Designing a minibinder against the phage tail tube protein from Xanthobacter autotrophicus

Target sequence: MAKPTTFRGTSLLIKLGDGATPTEAFDFPCGLTTNGLNRSGETNDVTVPDCDDPDAPAWTEREVSTMSWEASGSGILAAESVEVWDDWFSSGIAKNVQVDVGSVGTGRRYTGRALLTSYNITGERGQKVTVEVTISGDGELVAADLT

Starting binder: SNPPNQVRYDVRTFPRRLMLLLIELLAEYSASLDMKTGIITIKDPAEKREFVRELDRLIEKYGNQ

Predicted complex (target, then binder):
């Protein structure tokens, strides 16, 4: 009986682009230990009457009107990362972001531009300072095989 | 009009050294900071007065650097 192949908790990684040209480097922010990626669609809802039976209840029809994505991270706030988070948050300018899910050969890389829209720092006596960030997509998120 | 355990500062204007000292102060008082609003939440409301005193002292000393 073969045991299943599993992934470690680091199988979802958020990487931030440095903006360099011609070749941009992407690095994992030090300290983030819990990461997430969310994609969602908004719909336009309309009520369509039944032309054959005007006494019948109307039915809602839907179509996707917008798509959005969001990444989130939490963990330890590294002192060397404070400048990166502060500058990105204050700039109001999107960065290129990569979200890697899984391993080379079986995983996916999601690439898009995003803004840092939430940046929370929490202290507690006797503990390391923690951080929570929300990275809101600006435009499309493109998926490719992780190579 | 803030709740009794909260205070607001315009943290986007803080120089980097002041920001690092604030982060250390957050740990000392078991406090959190929302960078979007500038709201600091102190876990123990009884410690709010001393936190504010300490942060205002840091702002006076390091706020123009």

All structures and binding changes described here are computational predictions, not experimental observations.

Round 1. The binder change Leu33Val is predicted to be beneficial. Both residues make a backbone hydrogen bond to the target's Ile121 and rest against its side chain, so the contacts alone don't explain the gain. Position 33 lies in a strand, and a β-branched valine may suit that shape better while staying hydrophobic. This design becomes the parent, the one that further changes are made on and compared with.

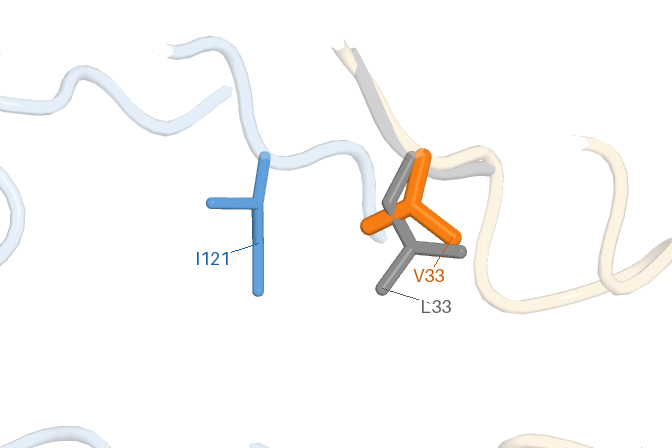
Leu33Val beside target Ile121, with the old side chain in gray, the new one in orange and the target in blue. Throughout, dashed lines are the polar contacts of just the one model drawn; a bond that most other predictions lack is treated as absent in the text.

Round 2. With Arg16Pro and Met35Asp together, the modelled interface deteriorates sharply. In the parent, Arg16 in the first helix forms a salt bridge with target Glu83, while loop residue Met35 lies against target Phe89 and Tyr119. The variant cannot be placed reliably on the target. Proline could disrupt the helix, and aspartate puts a charge on an aromatic patch, but their effects can't be separated. Both are dropped.

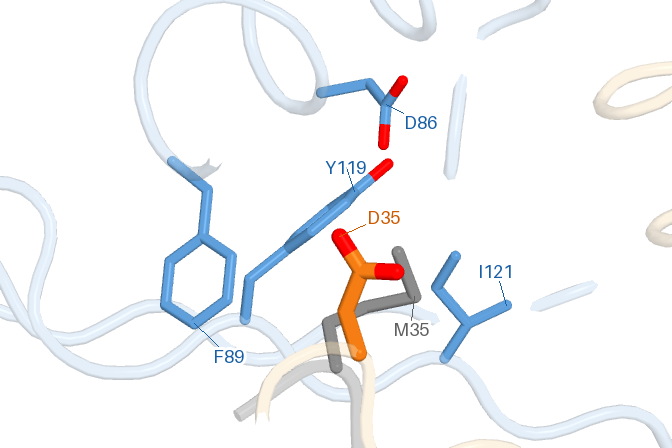
Met35Asp with target Asp86, Phe89, Tyr119 and Ile121.

Round 3. Val33Thr is expected to hurt. The backbone hydrogen bond to target Ile121 survives, but the side-chain packing goes. Threonine is nearly valine's shape, with a hydroxyl in place of a methyl, so β-branching alone seems insufficient: the side chain probably needs to be nonpolar too. Val33 stays.

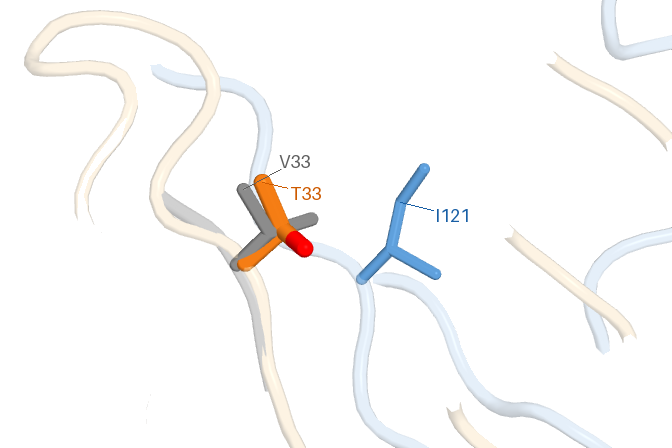
Val33Thr next to target Ile121.

Round 4. Leu26Met, in the first helix, is computed to be unfavorable. Either side chain reaches target Ile121, so no lost contact accounts for the result. Methionine is more flexible and may fill the space less snugly than branched leucine. The parent keeps Leu26.

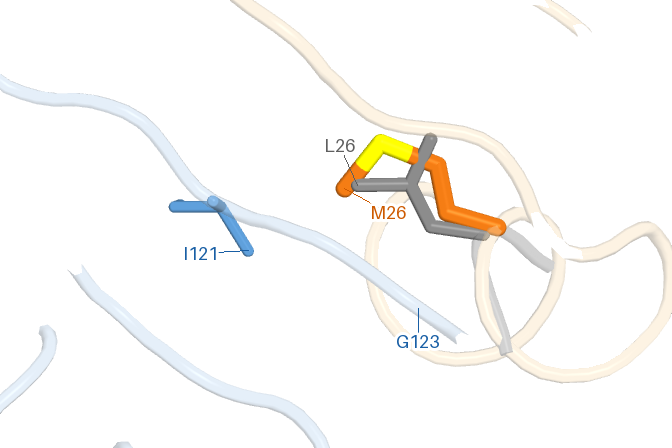
Leu26Met with target Ile121 and Gly123.

Round 5. Met35Gly is predicted to be strongly deleterious. Methionine covers target Phe89 and Tyr119 and makes a backbone hydrogen bond to the latter, whereas the glycine variant has no dependable binding pose. Losing the hydrophobic side chain and loosening the loop could both contribute. This change is rejected, and it suggests that losing Met35 may have been enough to cause the drop in round 2.

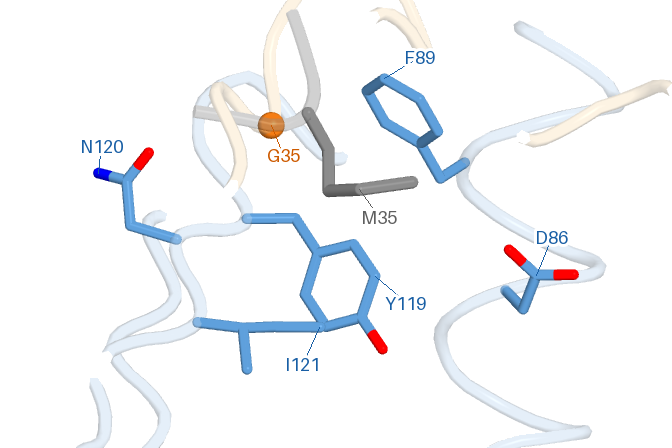
Met35Gly with target Asp86, Phe89, Tyr119, Asn120 and Ile121.

Round 6. Arg12Ile combined with Val33Ala is expected to hurt badly. Arg12, in a binder loop, leans on target Phe89 and hydrogen-bonds to its backbone, while isoleucine holds no consistent contact. Ala33 keeps the backbone bond to target Ile121 but seems too short to reach its side chain. Either loss could matter, and neither change is kept.

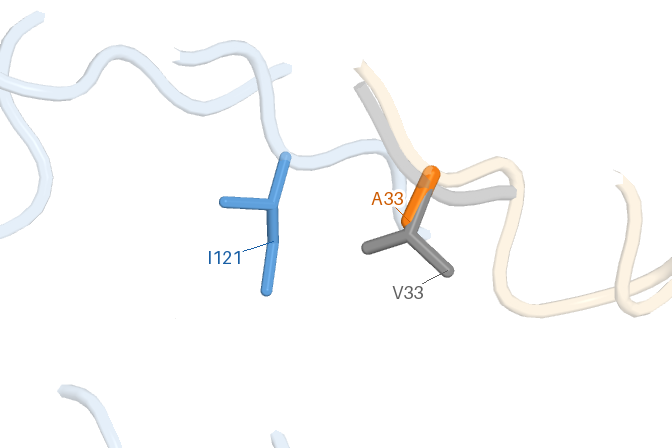
Val33Ala beside target Ile121.

Round 7. Ala31Phe is computed to be highly unfavorable. This strand position keeps its backbone hydrogen bond to target Gly123, and the ring adds contacts with target Ile121, Thr122, Gly123 and Val129. Binder Arg16 and Ser30 also gain polar contacts with target Asp87 and Glu124, respectively. However, the binder's first helix pays for it: Ile23 leaves Val129, Leu26 leaves Ile121, and Ala27 loses its backbone bond to target Arg125. The ring probably takes up space the helix needs, so Ala31 remains.

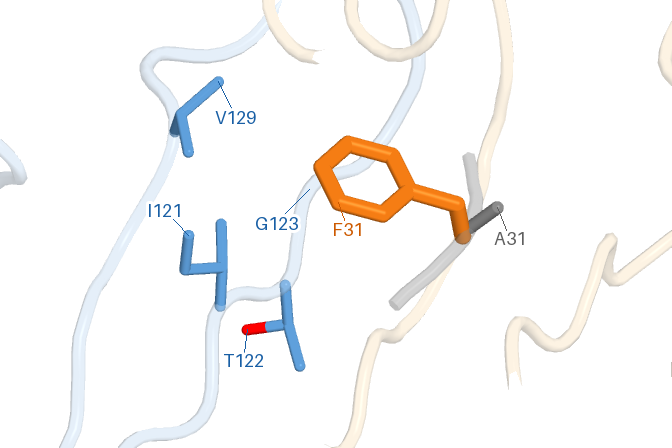
Ala31Phe among target Ile121, Thr122, Gly123 and Val129.

Round 8. The modelled interface improves with Arg16Leu. Leucine still sits against target Glu83, although the salt bridge is gone. An exposed ion pair often contributes little because water competes for both charges, and leucine may offer a good helical residue with a useful nonpolar surface. That explanation is tentative, since no new contact appears. Leu16 joins Val33 in the parent.

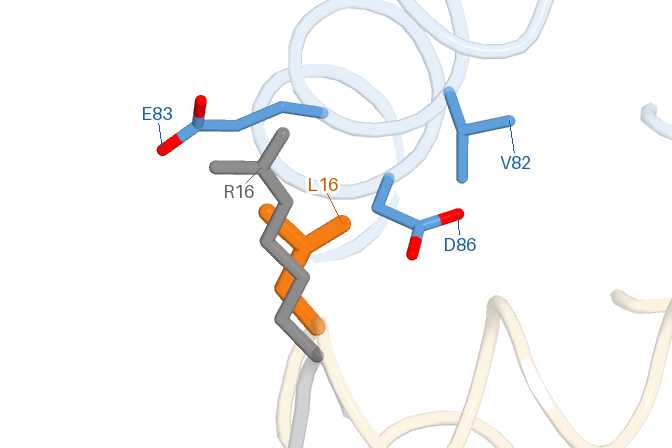
Arg16Leu with target Val82, Glu83 and Asp86.

Round 9. Val33Gln is expected to hurt severely. As with threonine and alanine, the backbone bond to target Ile121 persists and the side-chain contact disappears. Glutamine has ample length, so its polar amide is probably a poor match for this hydrophobic spot. Valine is retained.

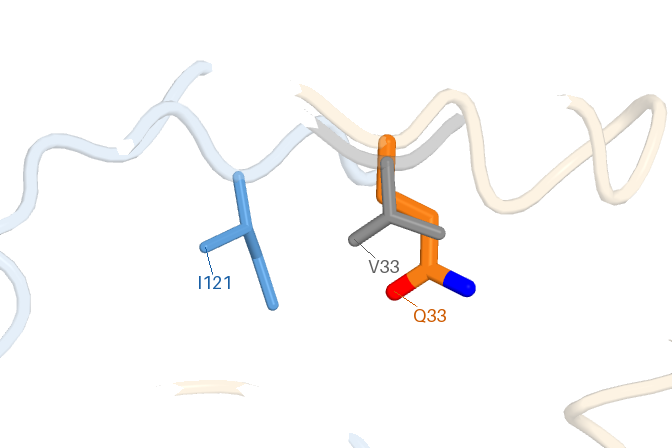
Val33Gln next to target Ile121.

Round 10. Together, Pro3Ala and Arg12Gln are expected to help. Position 3, in a loop near the binder's N-terminus, has no lasting contact with the target as either residue. In the current parent Arg12 simply rests on target Phe89; Gln12 keeps that contact and adds a hydrogen bond from its backbone to target Ser90. This makes position 12 the likelier source of the gain, though neither change is tested alone. Both are carried forward.

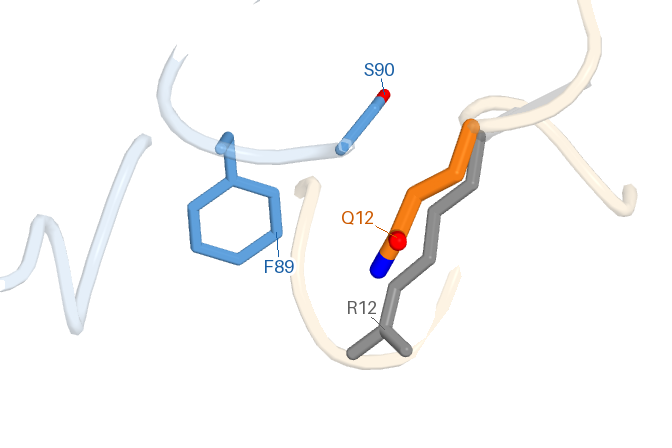
Arg12Gln with target Phe89 and Ser90.

Round 11. The pair Gln12His and Met19Asn is predicted to be very deleterious. His12 gives up the contact with target Phe89 and only grazes Ser90. In the first helix, Met19 brushes target Val82, Asp86 and Ile121, whereas Asn19 settles against Asp86 and hydrogen-bonds to it. Elsewhere, binder Met35 gains contact with Ile121, and binder Lys36 loses its hydrogen bond to the backbone of target Thr117. The losses around position 12, or asparagine's poor fit in helices, could outweigh the new contacts. The parent is unchanged.

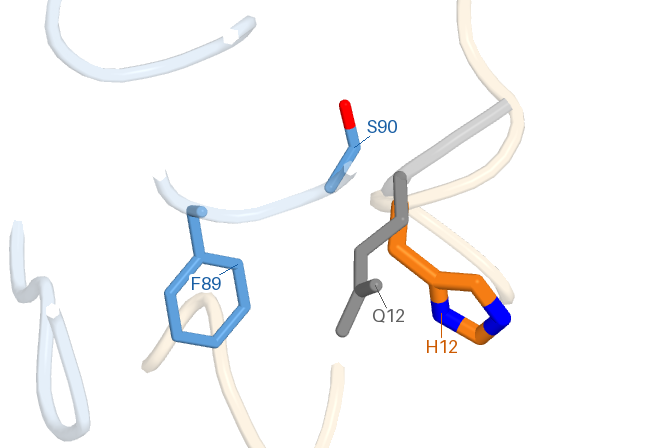
Gln12His with target Phe89 and Ser90.

Round 12. Ala31Phe is tried on the updated parent, and the modelled interface deteriorates markedly. The ring again lies across target Ile121 to Gly123 and Val129, and binder Ser30 again bonds to target Glu124. Binder Ile23, Leu26 and Ala27 lose the same contacts as in round 7. Seeing this on both backgrounds strengthens the case for crowding, and alanine stays.

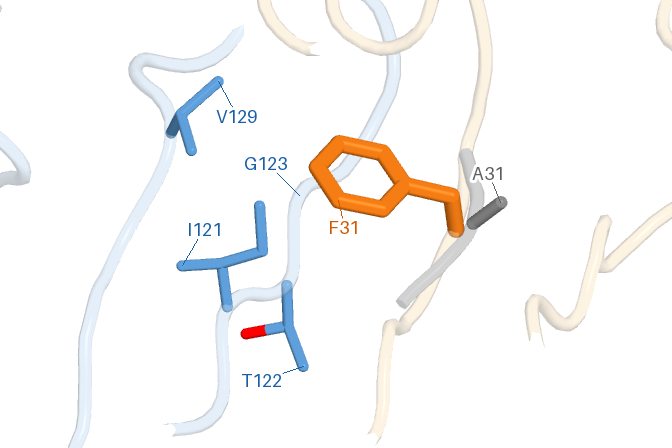
Ala31Phe with target Ile121, Thr122, Gly123 and Val129.

Round 13. Val52Ala is predicted to be neutral. The position belongs to the binder's second helix, and neither residue engages the target, which fits the lack of effect. With nothing gained, the parent keeps Val52.

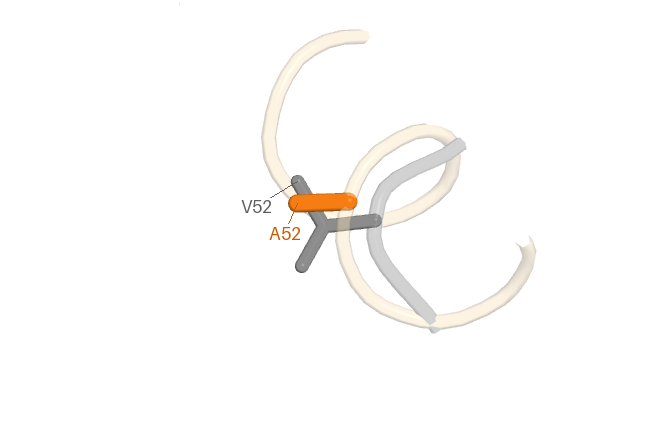
Val52Ala, with no target residue close enough to be drawn.

Round 14. Tyr29Phe leaves the modelled interface essentially unchanged. At the end of the first helix, either ring makes only glancing contact with target Arg125, so the hydroxyl appears to add little. The change is not adopted.

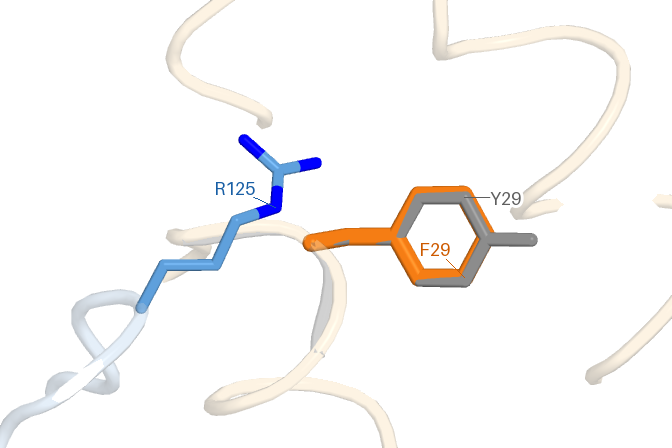
Tyr29Phe near target Arg125.

Round 15. Tyr29Phe together with Glu50Arg is computed to make little difference. Phe29 again just skims target Arg125. Glu50, in the second helix, has no persistent target contact, while Arg50 brings a positive charge close to Arg125. Repulsion would be a reasonable guess, but flexible, water-exposed side chains may soften it. Neither change is carried forward.

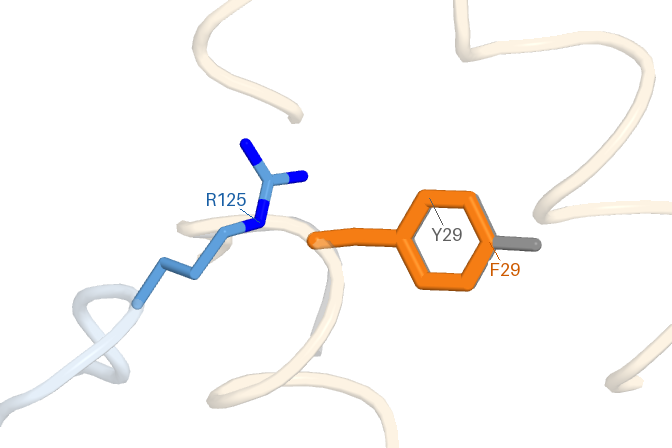
Tyr29Phe alongside target Arg125.

Round 16. For Ala27Gly, in the first helix, the predicted effect is neutral. Alanine makes a backbone hydrogen bond to target Arg125, while glycine has only faint contact with target Gly123, Glu124, Arg125 and Val129. That bond seems dispensable alone, which hints that the lost hydrophobic packing matters more in the Ala31Phe rounds. The parent keeps Ala27.

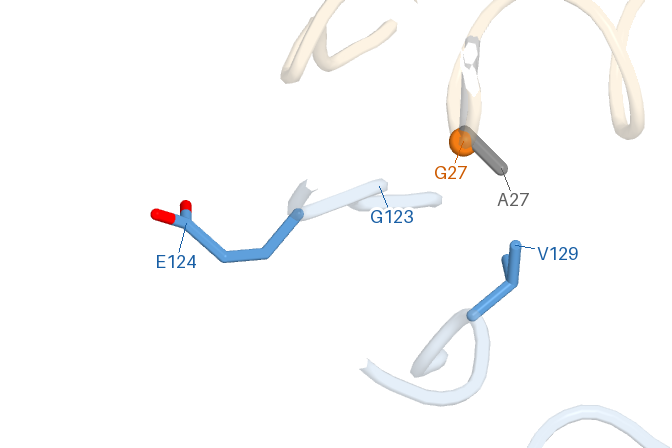
Ala27Gly with target Gly123, Glu124 and Val129.

The best design overall is the one from round 10, carrying Pro3Ala, Arg12Gln, Arg16Leu and Leu33Val. It is predicted to be far better than the starting binder, and its interface is modelled with confidence.

Final binder: SNAPNQVRYDVQTFPLRLMLLLIELLAEYSASVDMKTGIITIKDPAEKREFVRELDRLIEKYGNQ

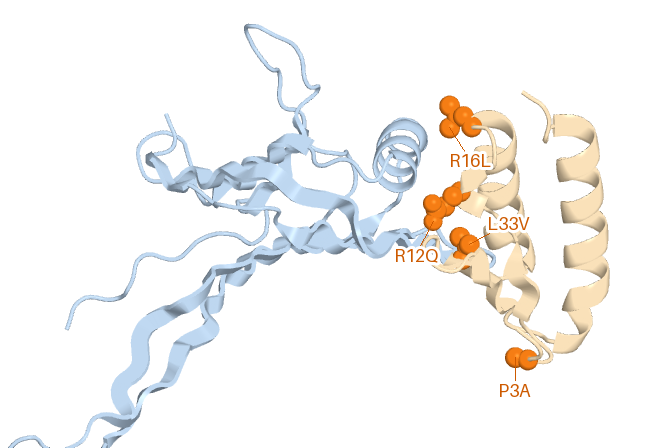
The final complex, with the target in pale blue, the binder in pale orange and side chains that differ from the start as orange spheres.

So what does this target want? The predictions favor a binder that pairs its backbone with the target's Tyr119, Ile121 and Gly123, through binder positions 35, 33 and 31, and covers the neighboring hydrophobic surface. That means a small residue at 31, a compact nonpolar one at 33, with valine the best tried, and methionine at 35 against Phe89 and Tyr119. From the binder's first helix, leucine is preferred to methionine at 26 and to arginine at 16. Leu20 and Ile23, never varied, complete the cover over target Leu77, Val82, Ile121 and Val129.

At the edges, the favored design has Gln12 against target Phe89 and Ser90, and Lys36 against target Phe89 and Thr117. Binder Lys43 and Glu47 form salt bridges with target Glu124 and Arg125, though their value is untested. The changes tried at binder positions 27, 29, 50 and 52 are predicted to matter little.

The predictions argue against a bulky ring at 31, polar side chains at 33 and removing the side chain at 35. They also caution against judging a change by the contacts it adds, since a new contact can displace a better one and a salt bridge can be expendable.